# Designing a Minibinder Against an E2F/DP-Family Domain

The target is an E2F/DP family winged-helix DNA-binding domain-containing protein from Mucorineae, and the sequence shown may be one domain of it. Proteins of this family are transcription factors, best known for controlling cell-cycle genes.

Target sequence: MTRYVTKQIKKQQQQQQPTKGLRLFSKQVCDKVAERGVTTYNEVADELTAEIRGHGHDDGGSSRSRALVDQKNIRRRVYDALNVLMAMNIITKDRKQIKWLGIPTSGPGLQYLKEEIQQEESRQQYLLASIQNSTLLLDDTLRHLARLKHLIQRNHQRRYTQQSCHLPFFIVTSNQPIYTEELSRDGKQALLNLGSSWMIKQDRDVLAKLWPGTTTL

The site lies in the second half of the chain. Strands around Phe170 to Ser174, Tyr179 to Glu182, Gln189 to Asn193 and Trp198 to Lys201 offer backbone for pairing and many greasy side chains. Helical residues Leu148 to Asn155 and Val206 to Leu210 add a hydrophobic flank, and the loop from Arg158 to Phe169 supplies polar and charged partners.

The binder is a 67-residue minibinder.

Starting binder: MITVPSLGARLRARIDDDDNRLRARVDGAVEVLAFEPRPLFPDEYVAISSAADDGRQPLIYRTRPAR

It pairs its second and third strands with target strands, while the loop between them runs along the target's helices and the loop at Gln163 to Leu167. Structures and outcomes alike are computed, not measured: each effect comes from comparing the interface scores that a structure prediction model gives. Each design below changes the best design so far.

## 1. V30G + E44P + S50P

With V30G + E44P + S50P, the binder is superior by the score, and all three changes are carried forward. In the loop, Val30 pairs its backbone with the target's Leu167 and rests on it; Gly30 only grazes Leu167 and Pro168. Glu44, hydrogen-bonded to Thr173, becomes Pro44, which pairs with Ser174 and touches Pro177. Ser50, on strand 3, trades a hydrogen bond to the His166 backbone for Pro50's contact with Pro168. Nonpolar proline plausibly suits these proline surfaces, but the pose shifts and the three effects cannot be separated.

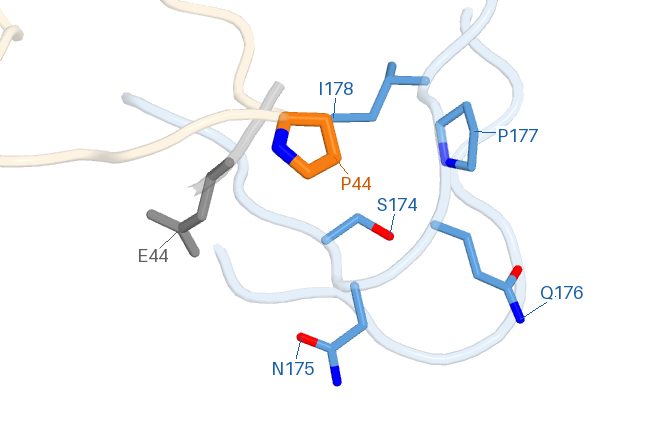
Close-up of E44P near the target's Ser174, Pro177 and Ile178, with the old side chain gray, the new one orange, the target's residues blue, and the old binder laid onto the new pose. In every panel, a dashed line is a polar contact in that particular model; the discussion ignores those that don't recur across predictions.

## 2. L7F + V32T + I48V

L7F + V32T + I48V comes out level by the score, so the best design so far stays as it was. Leu7 sits on Pro168, whereas Phe7 finds no lasting partner. Position 32 grazes His166 either way. On strand 3, Ile48 and Val48 both pair with the Phe170 backbone and pack on its ring, probably because valine is a slightly smaller side chain of the same greasy kind.

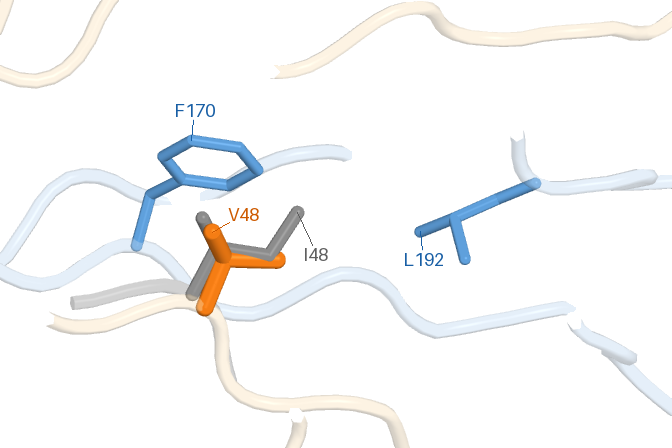
Close-up of I48V beside the target's Phe170 and Leu192.

## 3. P44A + I48V + Y61V

Changing P44A + I48V + Y61V makes the binder far inferior by the score, and none of it is kept. Ala44 gives up Pro44's pairing with Ser174 and its contact with Pro177, touching Thr173 instead. Val48 now meets Ile171 rather than Phe170. On strand 4, Tyr61 hydrogen-bonds to the Ser164 backbone and packs on Ser164 and Cys165; Val61 merely brushes Gln163. Valine has no hydroxyl to replace that hydrogen bond, a likely part of the loss, though the whole pose also moves.

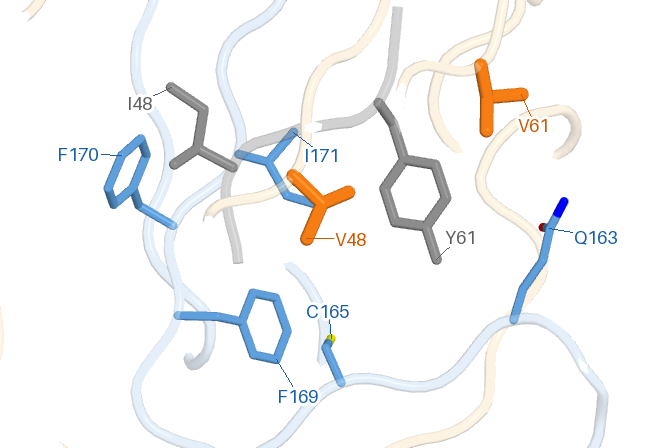
Close-up of I48V and Y61V near the target's Gln163, Cys165, Phe170 and Ile171, with the old binder laid onto the new pose.

## 4. I2L + I15L + N20T + V32G

The next design, I2L + I15L + N20T + V32G, is superior by the score and becomes the best design so far. Ile2 leaves Trp198, and Leu2 reaches Phe170 and Gln202. Leu15 keeps Trp198 but drops Ile200. On strand 2, Asn20 loses its hydrogen bond to Trp198, while Thr20 pairs with Gly195 as well as Leu194. Gly32 still only grazes the target. Elsewhere, Arg23 forms a salt bridge with Glu182, a match of opposite charges that may help. Contacts are both won and lost, so no single change earns the credit.

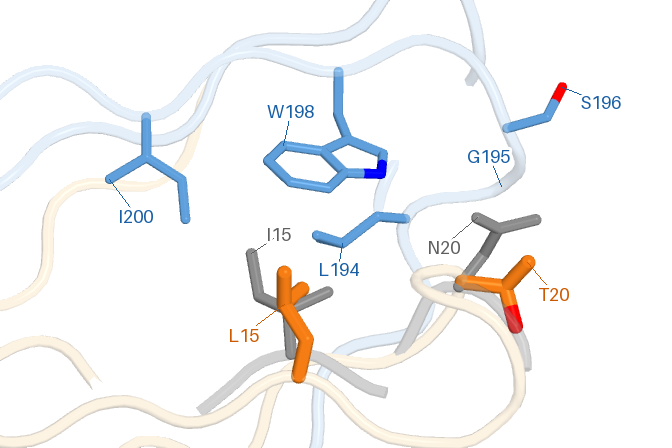
Close-up of N20T and I15L around the target's Leu194, Gly195, Trp198 and Ile200.

## 5. L15A + E36D + I48E

L15A + E36D + I48E proves inferior by the score and is dropped. Ala15 still touches Trp198. In the loop, Glu36 makes a salt bridge with Arg158 and a hydrogen bond to the Gln162 backbone; Asp36 loses both, keeping only a backbone hydrogen bond to Arg154. Glu48 abandons Ile48's pairing and packing at Phe170. A charged side chain is probably a poor match for that greasy ring, though the pose shifts too.

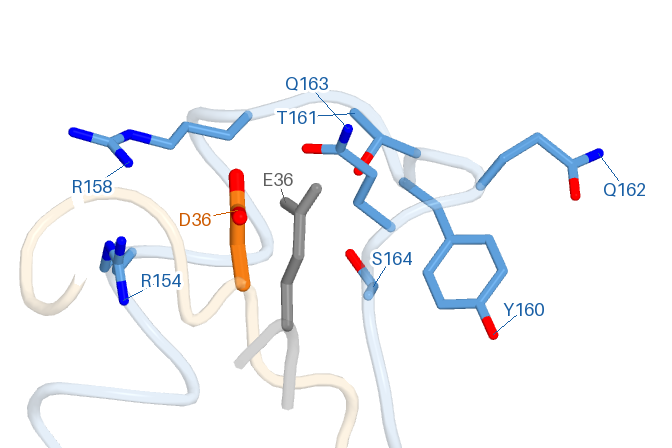
Close-up of E36D near the target's Arg154, Arg158, Tyr160 and Gln162.

## 6. F41E + P44E + R62F

By the score, F41E + P44E + R62F is inferior, and the best design so far stands. Phe41, in the loop before strand 3, packs on Ile171, Thr173, Lys201 and Val206; Glu41 holds none of them. Glu44 loses the pairing with Ser174 and the contact with Pro177. Arg62, on strand 4, hydrogen-bonds to Thr180 and the Ile178 backbone, and Phe62 makes no steady contact. Swapped polarity is the likely theme: acid replaces grease at 41, and grease replaces a hydrogen-bonding side chain at 62.

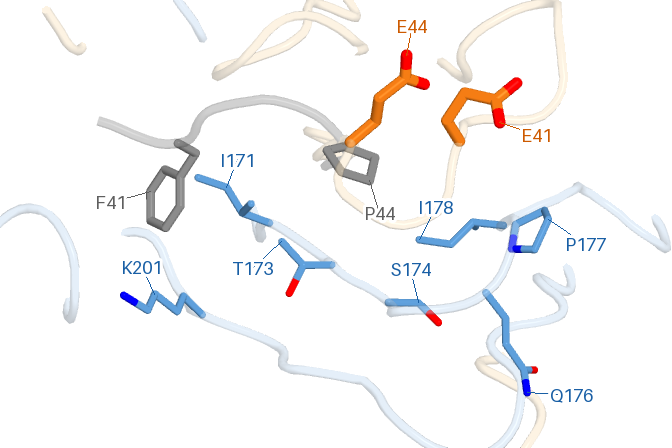
Close-up of P44E and F41E near the target's Ile171, Thr173, Ser174, Pro177 and Lys201.

## 7. V4I + A34F + S49N

V4I + A34F + S49N is far inferior by the score, so nothing is carried forward. Yet the listed contacts look richer. Ile4 exchanges Pro168 for Phe170, Ile200 and Gln202. Phe34 keeps Ala34's backbone hydrogen bond to Asn155 and adds packing on Arg159, Tyr160 and Ser164. Asn49 keeps Phe169 and gains a hydrogen bond to the His166 backbone. Leu2 does lose Phe170 and Gln202, but the contacts do not explain so large a drop.

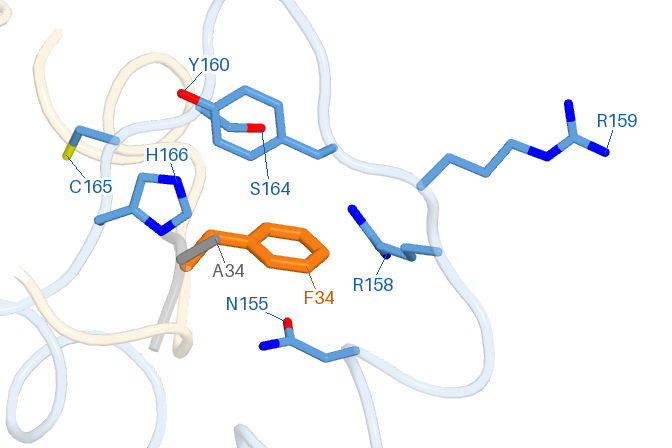
Close-up of A34F near the target's Asn155, Arg159, Tyr160 and Ser164.

## 8. R21Y + E36F + R62Q

Here R21Y + E36F + R62Q gives a binder that is inferior by the score, and the changes are set aside. Arg21, on strand 2, packs on Glu181 and Leu191 and forms a salt bridge with Glu181. Tyr21 keeps the packing and adds Asn193, without the salt bridge. Phe36 likewise loses Glu36's salt bridge with Arg158. Gln62 holds the Ile178 backbone but not Thr180. Losing two charge pairs to uncharged aromatics is a plausible cause.

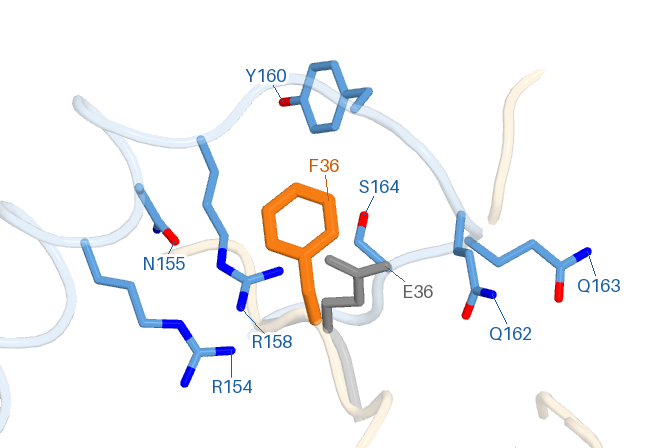
Close-up of E36F near the target's Arg154, Arg158, Tyr160 and Ser164.

## 9. A9Q + D19N + L22A + F35L

A9Q + D19N + L22A + F35L turns out far inferior by the score; the best design so far is unchanged. Gln9 loses Ala9's contact with Pro168, while Asn19 keeps the backbone hydrogen bond to Trp198. On strand 2, Ala22 still pairs with Leu192 but no longer packs on Leu192, Leu194 and Ile200. Leu35 keeps most of Phe35's hydrophobic contacts, exchanging Cys165 for Leu151. Alanine is probably too small to fill leucine's place, though four changes arrive together.

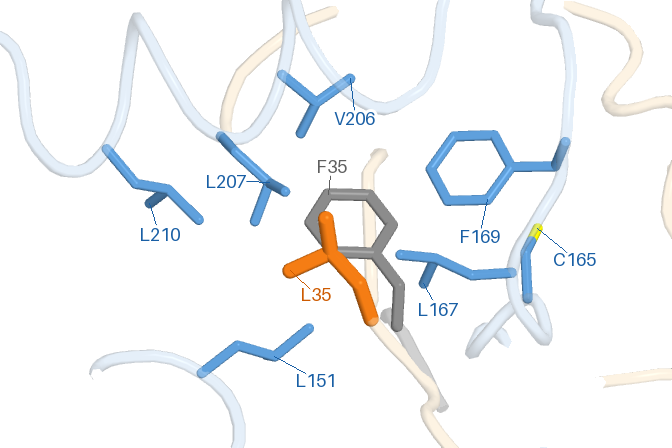
Close-up of F35L near the target's Leu151, Cys165, Phe169, Val206 and Leu210.

## 10. L22Y + R25H + E36Q

With L22Y + R25H + E36Q the result is far inferior by the score, and the changes are discarded. The model settles on no trustworthy placement, so the new contacts cannot be read. At stake are Leu22's packing on Leu192, Leu194 and Ile200, Arg25's contact with Gln189, and Glu36's salt bridge with Arg158. Tyrosine is bulkier and more polar than leucine and may not fit among those greasy residues, but this remains a guess.

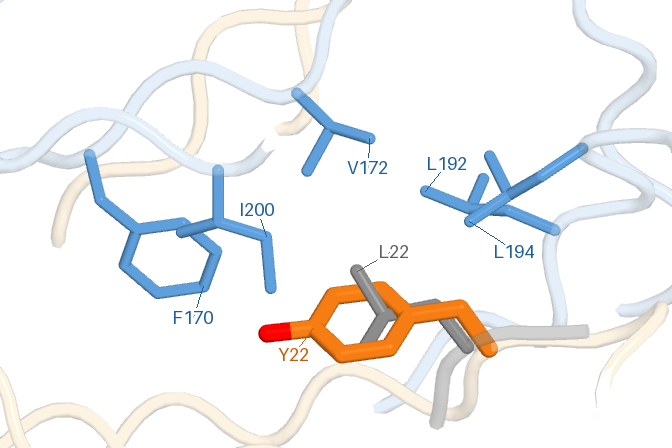
Close-up of L22Y near the target's Leu192, Leu194 and Ile200.

## 11. L11Q + F35L + P39N

L11Q + F35L + P39N is inferior by the score and goes no further. Leu11, on strand 1, packs on Pro168, Phe169 and Phe170. Gln11 keeps only Phe170 and adds a hydrogen bond to the Phe169 backbone. Leu35 still pairs with Cys165 but packs on just Phe169 and Leu210. Position 39 has no steady contact before or after. Less hydrophobic cover at 11 and 35 is the likely trouble, with the shares unknown.

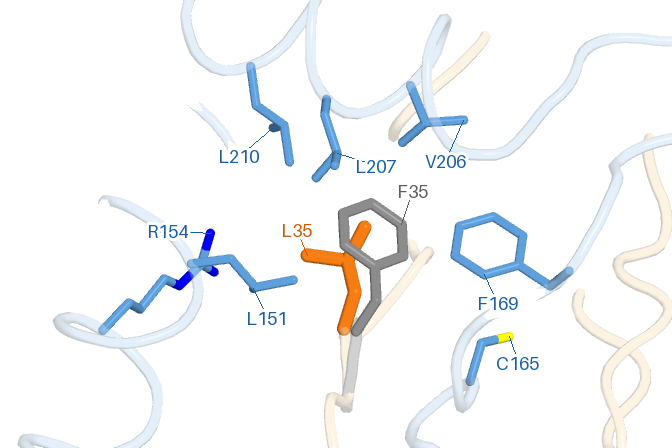
Close-up of F35L near the target's Cys165, Phe169, Val206, Leu207 and Leu210.

## 12. L11N + E36I + R56K

The changes L11N + E36I + R56K leave the binder far inferior by the score, and the best design so far holds. Asn11 keeps Phe170 but loses Pro168 and Phe169. Ile36 only skims Arg154 and Gln162, where Glu36 has its salt bridge with Arg158. Position 56 makes no steady contact with either side chain. Isoleucine carries no charge to offer Arg158, which may account for part of the fall.

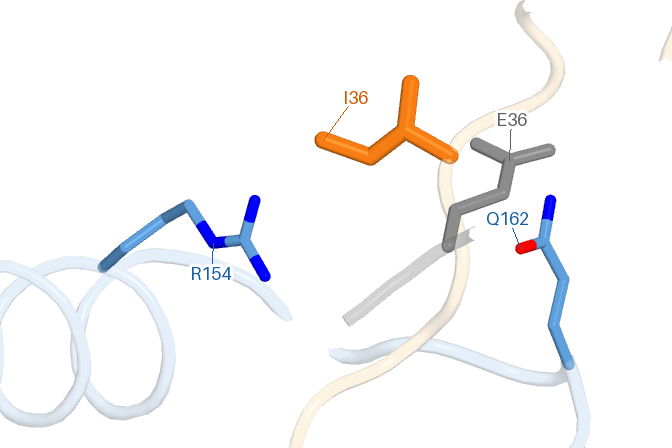
Close-up of E36I near the target's Arg154 and Gln162, with the old binder laid onto the new pose.

## 13. P5L + R21E + E36Q

P5L + R21E + E36Q is also far inferior by the score, and it is not kept. Leu5 loses a light touch on Pro168. Glu21 loses everything Arg21 has, both the packing on Leu191 and the salt bridge with Glu181. Gln36 only skims Arg154 and Tyr160. Placing one acid opposite another at position 21 probably repels, although the pose shifts and Glu36 is missing too.

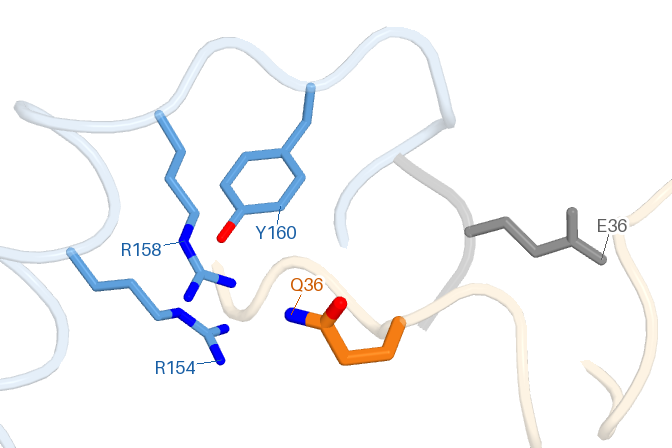
Close-up of E36Q near the target's Arg154, Arg158 and Tyr160, with the old binder laid onto the new pose.

## 14. S6M + D19M + R21Y + A47Y

S6M + D19M + R21Y + A47Y is far inferior by the score, leaving the best design so far in place. Again the predicted placement is too uncertain to read new contacts. Before the changes, Ser6 touches Pro168, Asp19 gives a backbone hydrogen bond to Trp198, Arg21 bridges to Glu181, and Ala47, on strand 3, packs on Cys165. Tyrosine is far larger than alanine and may crowd position 47, but nothing isolates it.

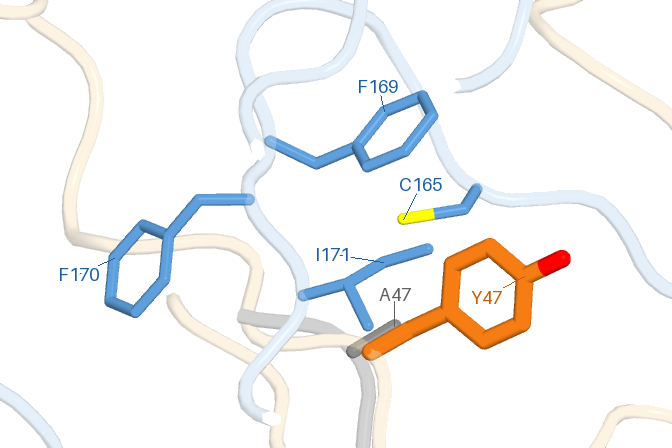
Close-up of A47Y near the target's Cys165, Phe169, Phe170 and Ile171.

## 15. Q57I + P58R + T63R

Q57I + P58R + T63R is superior by the score, and all three changes are carried forward. On strand 4, Gln57 only grazes Asp186, while Ile57 pairs with the Gly187 backbone and packs on Lys188 and Ala190. Pro58 gives way to Arg58, whose side chain hydrogen-bonds to the backbones of Gln162 and Ser164. Position 63 has no steady contact either way. Glu36 also gains hydrogen bonds with Thr161 and Ser164, while Arg23 loses its salt bridge with Glu182. A long, polar arginine can make hydrogen bonds that proline's side chain cannot, a likely contribution.

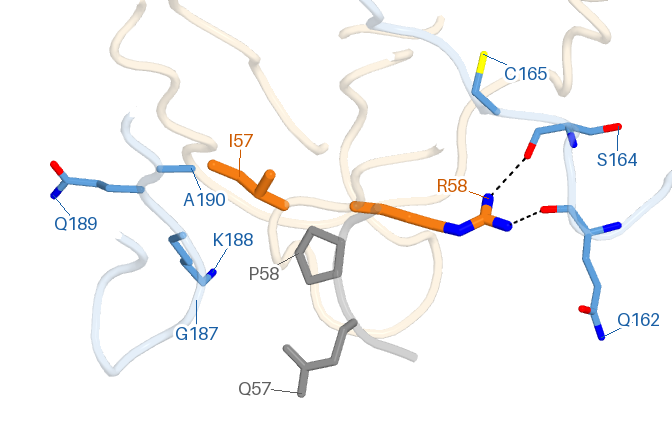
Close-up of Q57I and P58R near the target's Gln162, Ser164, Gly187, Lys188 and Ala190, with the old binder laid onto the new pose.

## The best design overall

This last design is the best overall, and far superior to the starting binder by the score.

Final binder: MLTVPSLGARLRARLDDDDTRLRARVDGAGEGLAFEPRPLFPDPYVAISPAADDGRIRLIYRRRPAR

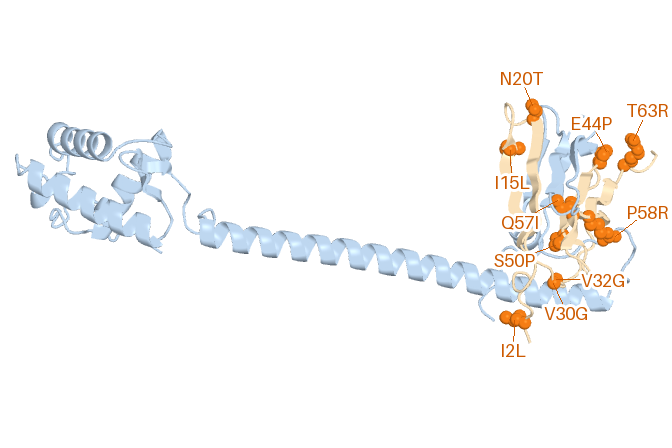
The whole final complex, with the target pale blue, the binder pale orange, and the side chains that differ from the start shown as orange spheres.

## What this target wants from a binder

The predictions favor greasy side chains over the target's hydrophobic surface: Leu11 on Pro168 to Phe170, Leu22 on Leu192, Leu194 and Ile200, Phe35 against Phe169 and the helix at Val206 to Leu210, and Phe41 on Ile171 and Val206. Every set that shrinks or polarizes one of these scores worse, though always with other changes alongside. Position 48 wants a hydrophobic residue: valine is tolerated in one set, while glutamate appears only in a losing one.

Charge matters at the edges. Arg21 suits Glu181, and both tyrosine and glutamate there come with losses. Glu36 suits the polar stretch from Arg154 to Ser164; aspartate, glutamine, phenylalanine and isoleucine all appear in losing sets, so both its charge and its length seem useful. Tyr61 looks worth keeping, as does the pairing of strand 4 through Ile57, with Arg58 reaching nearby backbone. Pro44 is less clear: replacing it accompanies losses, yet it has no steady contact in the final model.

What to avoid, then, is acid on the greasy strands or facing Glu181, and, more tentatively, large aromatics at positions 22, 34 and 47. Since no change is tested alone, these are leanings to test, not rules.